# Designing a nanobody against a RelE/ParE family toxin

The target is a type II toxin-antitoxin system toxin of the RelE/ParE family, from Polaribacter, or possibly one domain of it.

Target sequence: MVTSISIVWSDKAKADLRYIHDRILDRTKSRNNAKNVKLDILHASKNIEFVEQYQVDEFLGKPFRRIIVRHFKLIYFVESKSSIIILEVFDSYRNPIEIRR

Starting nanobody: QVQLQESGGGLVQAGGSLRLSCAASEHDGSILFLGWFRQAPGKEREFVAAIHLREPKTYYADSVKGRFTISRDNAKRTQYLQMSSLKPEDTAVYYCAAILRRKHANKYVVLFYWGQGTQVTVSS

In silico complex, binder last:
Amino acid sequence: MVTSISIVWSDKAKADLRYIHDRILDRTKSRNNAKNVKLDILHASKNIEFVEQYQVDEFLGKPFRRIIVRHFKLIYFVESKSSIIILEVFDSYRNPIEIRR
Amino acid sequence: QVQLQESGGGLVQAGGSLRLSCAASEHDGSILFLGWFRQAPGKEREFVAAIHLREPKTYYADSVKGRFTISRDNAKRTQYLQMSSLKPEDTAVYYCAAILRRKHANKYVVLFYWGQGTQVTVSS
């Protein structure tokens, strides 16, 4: 039996996604572009079928892993074999200082 | 709102040892992760050591394996980083970190906390 994994977004990651959406809208003046970027990030998180599906983050180490979507990085924490927590989402063209503050 | 307070940093000669402590304030959540990170001048903050409380398992950066040991005293809400065979390249501000899961209004909230940092300077 295939068991779905639990995917929880932290308050920080939710705020990050909103910030990314708003920034893209402000820079491009395109509601469609901002929406599509947000949706791509959300869809990538839902496509996780195994908790160790993506690479370990090279700066944070285990148990942190990363997903690259366009030029954005999603950092997730592997809580168990059936549960992950999305901790932060940020623009990889900018430094990841928010998770290390 | 959890506060993390590091202590135990200082100046030490190469080859020496230090023990860092990180005390957490009282909280009503479940701790998922306890860790240490460090940041040298002009560099990104980097992982040092951690305890994953759900596996459970400890993790170490390759650069500190065999030299550093992370441990925990649950009764005191304190974690420790024992550092041995210190090298000048270990010089950095060391930060403790924690991930907590708390129940809030029938939903779980996940929070990442950082301490203020403690300076470790290793002289040659």

The site includes a hydrophobic patch (Pro63, Phe64, Phe77, Ile85, Leu87), the acidic Glu79 beside it, and the target's tail (Ile99 to Arg101). Numbering is sequential along each chain, without an antibody scheme.

All structures and outcomes here come from prediction, and none from experiment. Each candidate makes changes to the template, meaning the best nanobody so far, and is compared with it.

## Leucine 32 to tyrosine, phenylalanine 33 to leucine

What happens when CDR1's aromatic ring moves one position? Predicted binding is much weaker. In the template, both residues touch the target's Phe77, with Leu32 also reaching Glu79 and Phe33 reaching Pro63 and Phe64. The candidate cannot be placed reliably, so its own contacts are unknown.

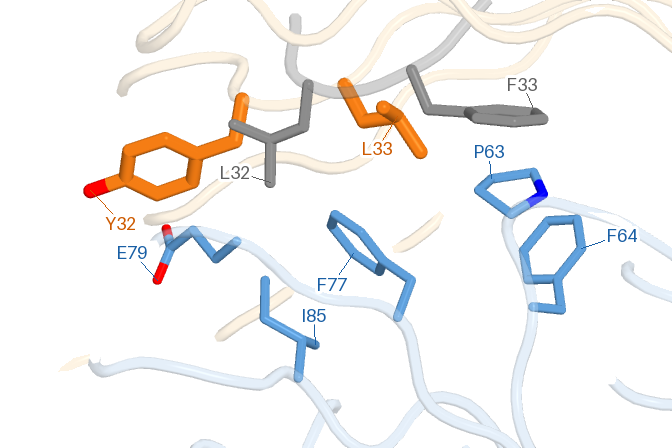
Leucine 32 to tyrosine and phenylalanine 33 to leucine near the target's Phe64, Phe77 and Glu79, with old side chains gray, new ones orange and target residues blue. Only one of the repeated predictions is pictured each time, with dashes for its possible hydrogen bonds; the text goes by what most predictions agree on, which may be fewer bonds.

## Phenylalanine 33 to valine, arginine 101 to tyrosine

How does this CDR1 and CDR3 pairing fare? It scores below the template, with an uncertain pose. Valine offers the hydrophobic patch less surface, and tyrosine cannot keep the salt bridge from the binder's Arg101 to the target's Glu79. Either loss could matter.

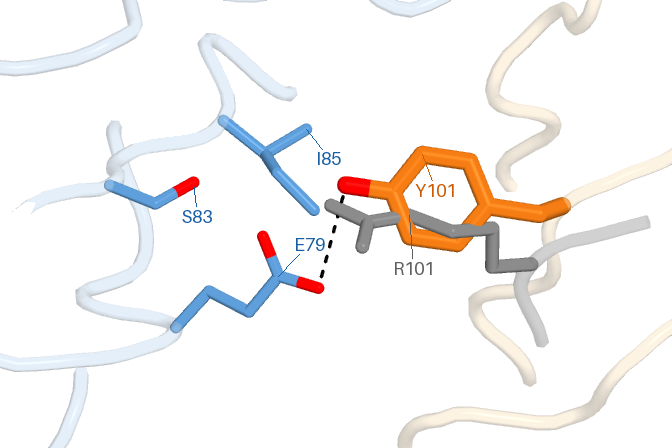
Arginine 101 to tyrosine, with the target's Glu79, Ser83 and Ile85.

## Leucine 32 to glutamate, arginine 101 to leucine

What if CDR1 gains an acid while CDR3 loses a base? The modelled interaction gets weaker. No dependable pose emerges, but both original residues contact the target's Glu79, so the pair removes a salt bridge and may add repulsion.

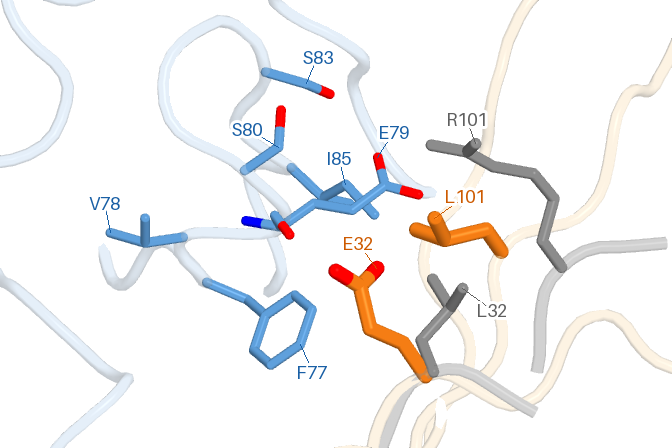
Leucine 32 to glutamate and arginine 101 to leucine, overlaid on the template's pose near the target's Phe77 and Glu79.

## Phenylalanine 33 to tryptophan, valine 110 to aspartate

What do a larger CDR1 ring and a CDR3 acid do? Predicted binding is far weaker, and the placement is unclear. Tryptophan may crowd the space Phe33 fills, while aspartate puts a charge where Val110 rests against the target's nonpolar Ile85.

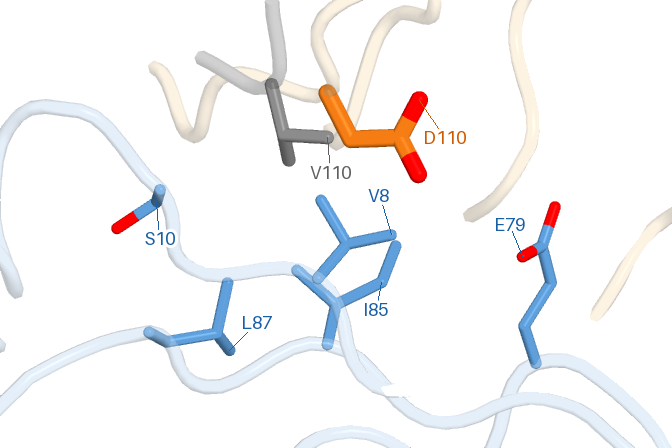
Valine 110 to aspartate, overlaid on the template's pose near the target's Ile85 and Leu87.

## Phenylalanine 33 to isoleucine, phenylalanine 112 to methionine

Can non-aromatic side chains replace rings in CDR1 and CDR3? This candidate scores below the template. Both rings lie against the target's Phe64, and Phe112 also meets Leu87. Losing both may loosen the packing, though there is no trustworthy pose to check.

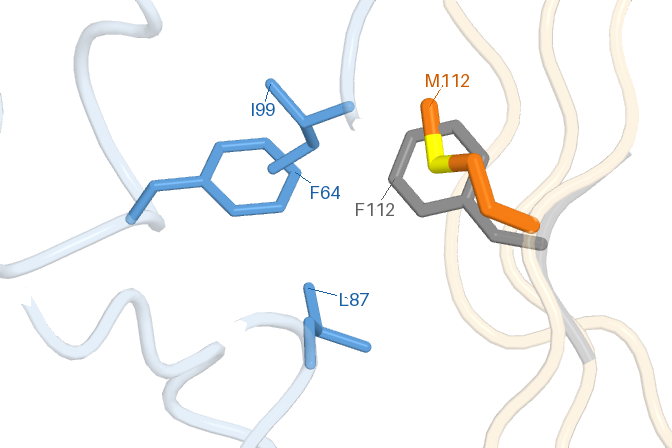
Phenylalanine 112 to methionine, overlaid on the template's pose near the target's Phe64 and Leu87.

## Isoleucine 99 to glycine, valine 110 to isoleucine

What follows when one CDR3 residue shrinks and another grows? The modelled interaction weakens and the pose becomes doubtful. The binder's Ile99 sits against the target's Phe64, Phe77 and Leu87. Glycine probably leaves a gap that one extra carbon at 110 cannot offset.

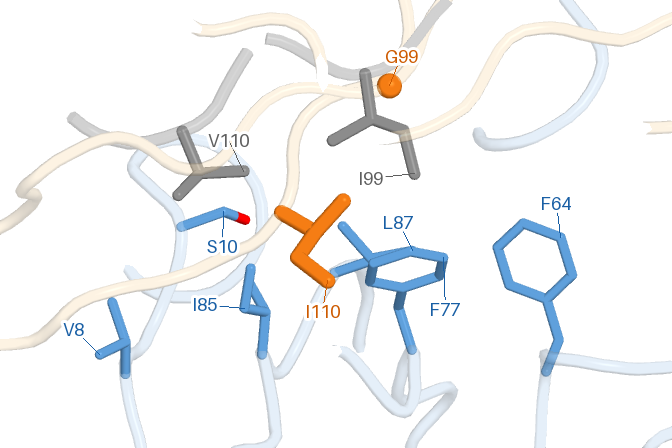
Isoleucine 99 to glycine and valine 110 to isoleucine, overlaid on the template's pose near the target's Phe77, Ile85 and Leu87.

## Phenylalanine 33 to serine, tyrosine 59 to tryptophan

How does trading bulk from CDR1 to CDR2 score? Far below the template, and without a settled pose. Small, polar serine would leave the hydrophobic patch less covered, and tryptophan may not fit where Tyr59 meets the target's Lys62 and Pro63.

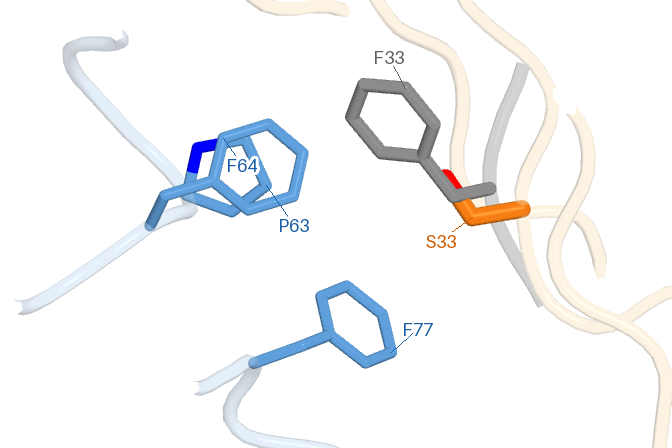
Phenylalanine 33 to serine, with the target's Pro63, Phe64 and Phe77.

## Tyrosine 59 to tryptophan, isoleucine 99 to tryptophan

What about tryptophans in both CDR2 and CDR3? Predicted binding is much weaker. The binder's Ile99 already touches three hydrophobic target residues, so a double ring may overfill that space. With no reliable pose, neither change can be singled out.

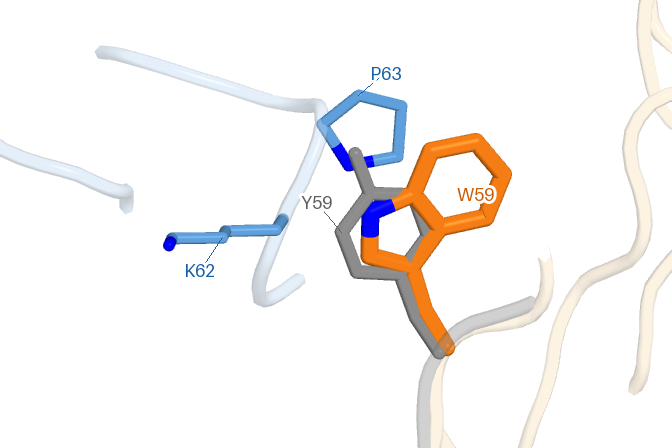
Tyrosine 59 to tryptophan, overlaid on the template's pose near the target's Lys62 and Pro63.

## Arginine 54 to aspartate, leucine 111 to asparagine

What comes of a charge reversal in CDR2 and an amide in CDR3? The modelled interaction gets much stronger, and this candidate becomes the template.

Leu111 has no lasting target contact, whereas Asn111 hydrogen bonds to both the side chain and backbone of the target's Asp11. Position 54 gives up its salt bridge with Glu79 and touches Ser80. The new hydrogen bonds are the likelier source of the gain, although the changes are not tested separately.

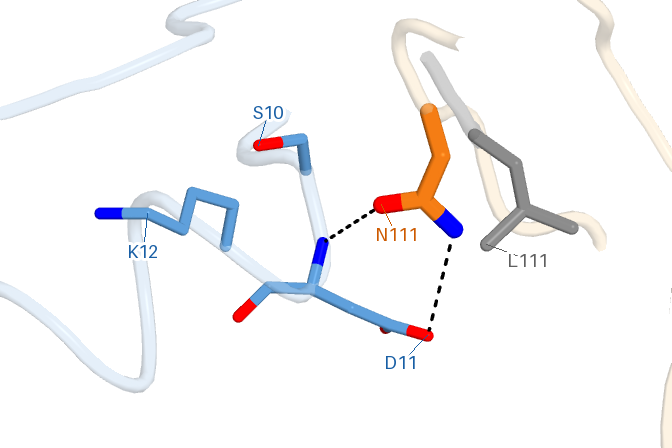
Leucine 111 to asparagine, with the target's Ser10, Asp11 and Lys12.

## Phenylalanine 33 to leucine, phenylalanine 112 to leucine

Can leucine stand in for these CDR1 and CDR3 rings? Predicted binding is about the same, so the template stays. Leu33 keeps the contacts with the target's Pro63, Phe64 and Phe77. Leu112 loses Phe64 but retains the target's Ile99, and the framework's Phe37 picks up Phe64. Hydrophobic bulk seems sufficient in this setting.

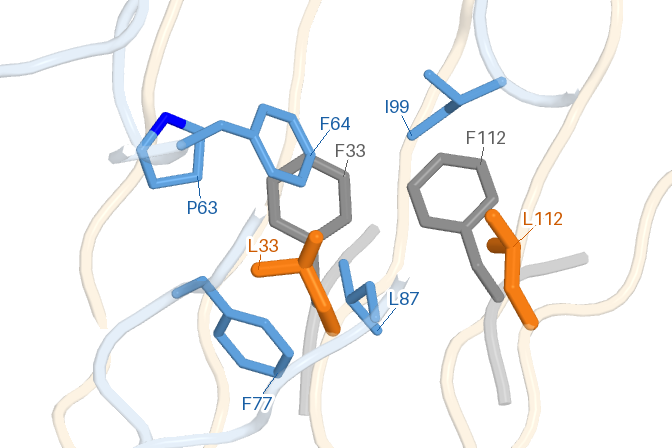
Phenylalanines 33 and 112 to leucine, with the target's Phe64, Phe77 and Ile99.

## Leucine 32 to proline, phenylalanine 33 to asparagine

How does CDR1 respond to a rigid residue beside a polar one? The candidate scores far below the template, and the pose shifts. Pro32 has no stable target contact. Asn33 keeps the target's Phe77 and hydrogen bonds to Glu79 but leaves Pro63 and Phe64, apparently a poor trade.

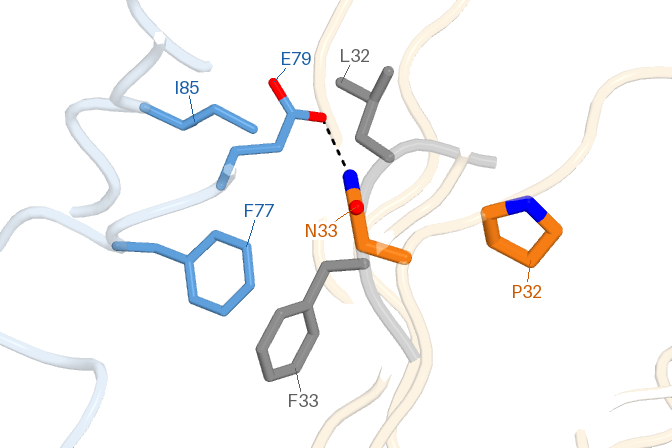
Leucine 32 to proline and phenylalanine 33 to asparagine near the target's Phe77 and Glu79, with the old binder overlaid on the new pose.

## Glutamate 55 to leucine, phenylalanine 112 to leucine

What does a leucine each in CDR2 and CDR3 do? The modelled interaction is essentially unchanged, and neither change is kept. Glu55 only grazes the target's Lys81, and Leu55 finds no regular partner. Leu112 again holds the target's Ile99 without Phe64. Meanwhile, the binder's Asp54 comes close to the like-charged Glu79.

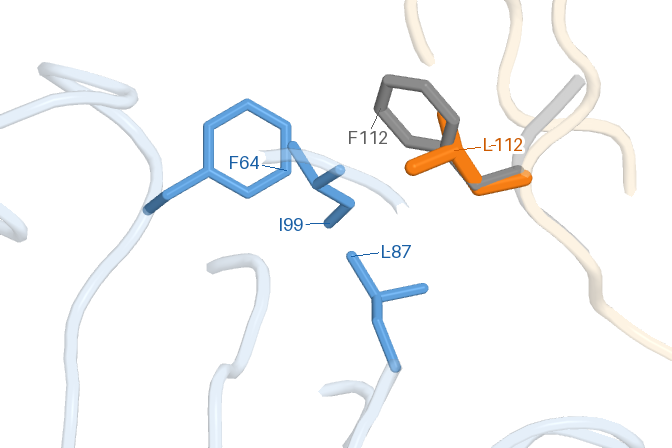
Phenylalanine 112 to leucine, with the target's Phe64, Leu87 and Ile99.

## Isoleucine 99 to phenylalanine, phenylalanine 112 to valine

Can CDR3 carry its ring at a different position? Predicted binding is far weaker, with no clear placement. A ring at 99 may crowd the target's Phe64, Phe77 and Leu87, while Val112 may be too short to reach the target's Ile99.

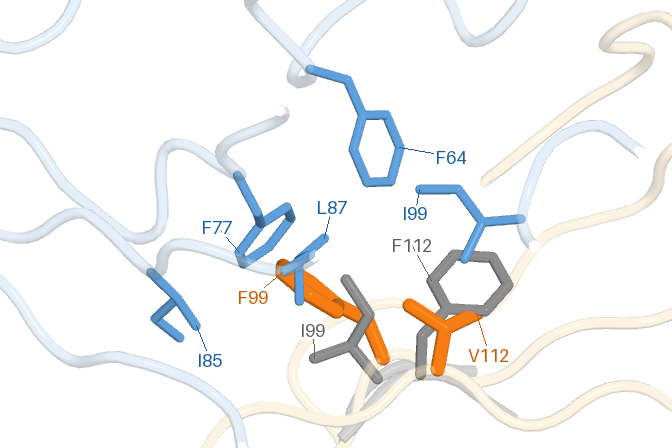
Isoleucine 99 to phenylalanine and phenylalanine 112 to valine, overlaid on the template's pose near the target's Phe64, Phe77 and Ile99.

## Tyrosine 59 to aspartate, phenylalanine 112 to tyrosine

What do a CDR2 acid and a CDR3 hydroxyl bring? The modelled interaction gets much weaker. Asp59 loses the tyrosine's contact with the target's Lys62, despite their opposite charges. Tyr112 hydrogen bonds to the target's Glu88 and touches Leu87, but leaves Phe64 and Ile99. The binder's Phe33 also loses Phe64, so lost packing probably outweighs the new bond.

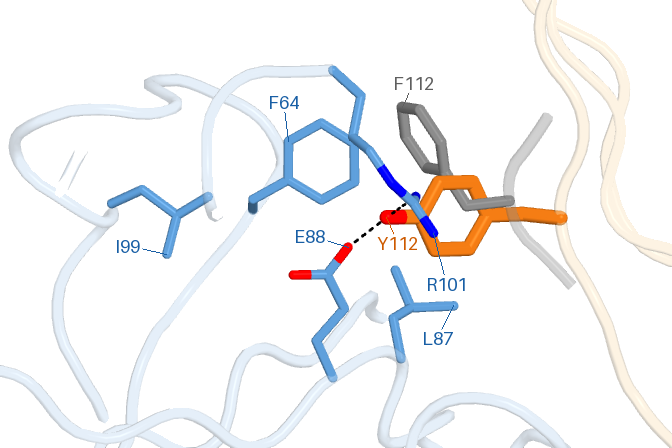
Phenylalanine 112 to tyrosine, with the target's Phe64, Leu87, Glu88 and Ile99.

## Leucine 32 to tyrosine, histidine 52 to asparagine

How do a larger CDR1 residue and a smaller CDR2 residue combine? They score well below the template, and the pose is unresolved. His52 lies against the target's Pro63, Phe77 and Glu79 and hydrogen bonds to the backbone of Val78 and Glu79. Asparagine may cover less of this surface, and Tyr32, in its second poor pairing, may be too bulky.

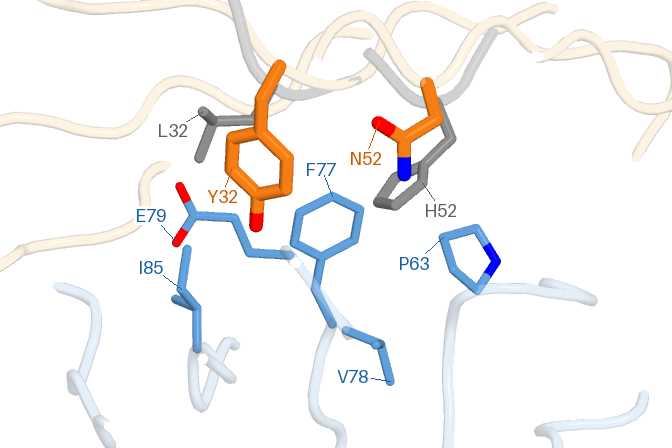
Leucine 32 to tyrosine and histidine 52 to asparagine, overlaid on the template's pose near the target's Phe77, Val78 and Glu79.

## Leucine 32 to valine, histidine 52 to isoleucine

What if the same positions take branched, nonpolar residues? Predicted binding is stronger, and both changes enter the template.

Ile52 keeps the packing against the target's Pro63, Phe77 and Glu79 without histidine's hydrogen bonds. Val32 retains Glu79 and lets go of Phe77, while the framework's Phe37 trades Leu60 for the target's Phe64 and Ile99. A better nonpolar fit is plausible, but the mixed gains and losses do not settle the cause.

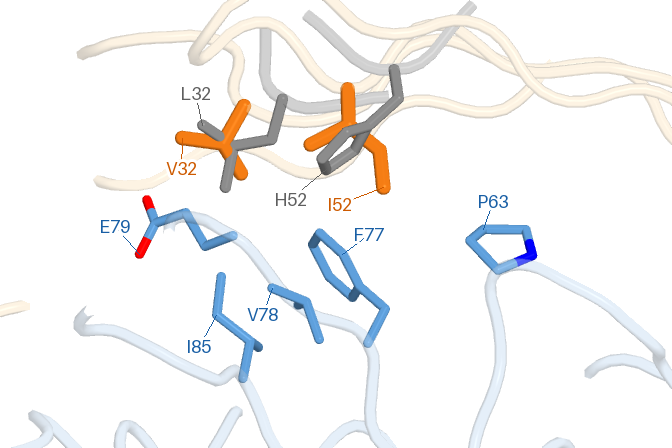
Leucine 32 to valine and histidine 52 to isoleucine, with the target's Pro63, Phe77 and Glu79.

## Aspartate 54 to arginine, glutamate 55 to leucine

What happens when CDR2 loses two neighbouring acids? The modelled interaction strengthens, making this the new template.

Asp54 touches the target's Ser80, whereas Arg54 restores the salt bridge to Glu79. Leu55 replaces a glancing contact with Lys81 by packing against Glu79 and Ser80. It found no partner beside Asp54, so it may depend on its surroundings. The result also suggests that Asn111 drove the earlier large gain.

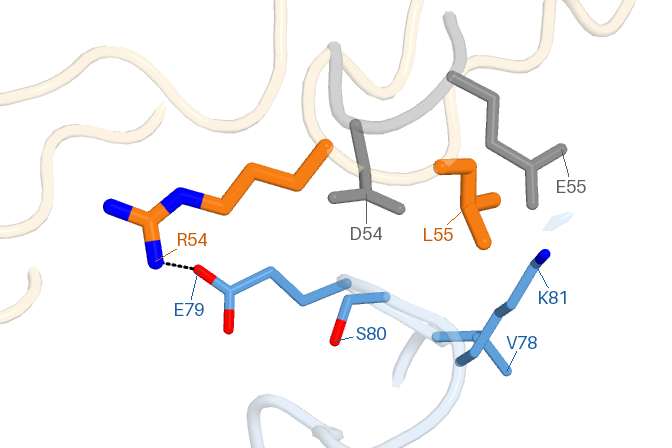
Aspartate 54 to arginine and glutamate 55 to leucine, with the target's Glu79, Ser80 and Lys81.

## Isoleucine 52 to arginine, asparagine 111 to arginine

How do added positive charges in CDR2 and CDR3 fare? The candidate scores below the template, which stays. Arg111 swaps asparagine's hydrogen bonding for a salt bridge with the target's Asp11. Arg52 touches Phe77 and Val78 but loses Pro63 and Glu79, and the binder's Tyr59 and Phe112 lose contacts too. The salt bridge apparently cannot repay that packing.

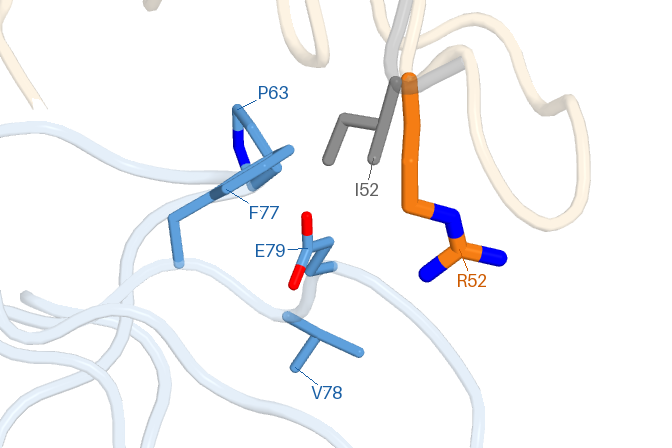
Isoleucine 52 to arginine, with the target's Pro63, Phe77, Val78 and Glu79.

## The resulting nanobody

The best design carries leucine 32 to valine, histidine 52 to isoleucine, glutamate 55 to leucine and leucine 111 to asparagine. Its predicted binding is much stronger than the starting nanobody's, and its interface is modelled with confidence.

Final sequence: QVQLQESGGGLVQAGGSLRLSCAASEHDGSIVFLGWFRQAPGKEREFVAAIILRLPKTYYADSVKGRFTISRDNAKRTQYLQMSSLKPEDTAVYYCAAILRRKHANKYVVNFYWGQGTQVTVSS

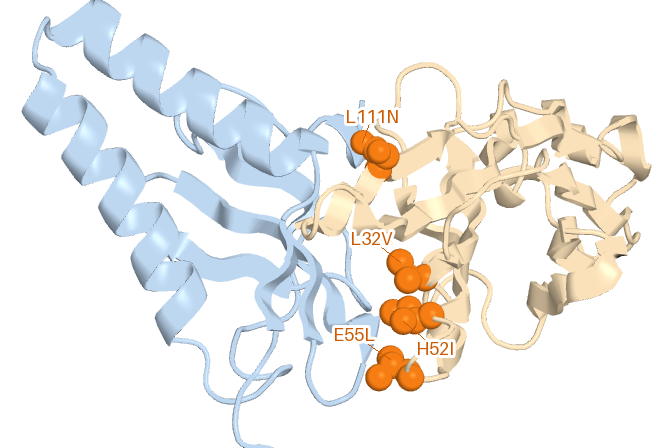
The whole final complex, with the target pale blue, the binder pale orange and side chains that differ from the start as orange spheres.

## What this target wants from a binder

The predictions favor well-fitted hydrophobic side chains over the target's Pro63, Phe64, Phe77 and Leu87. In the binder, that means phenylalanine at 33 and isoleucine at 52 and 99, supported by the framework's Phe37 and Phe47. Tyr59 covers the target's Lys62 and Pro63, Val110 meets Ile85, and Phe112 meets the target's Ile99. Leucine can be tolerated at 33 and 112.

Around the edge, they favor specific partners: binder arginines at 54 and 101 for the target's Glu79, with Val32 and Leu55 alongside, and asparagine at 111 for Asp11. The framework's Glu44, Arg45 and Trp114 engage the target's tail but are never varied.

They disfavor small or polar residues at the binder's 33, glycine or large rings at 99, tyrosine, proline or glutamate at 32, replacing Tyr59, and polar contacts gained at the expense of packing. Every change comes in a pair, so each single-position preference remains an inference.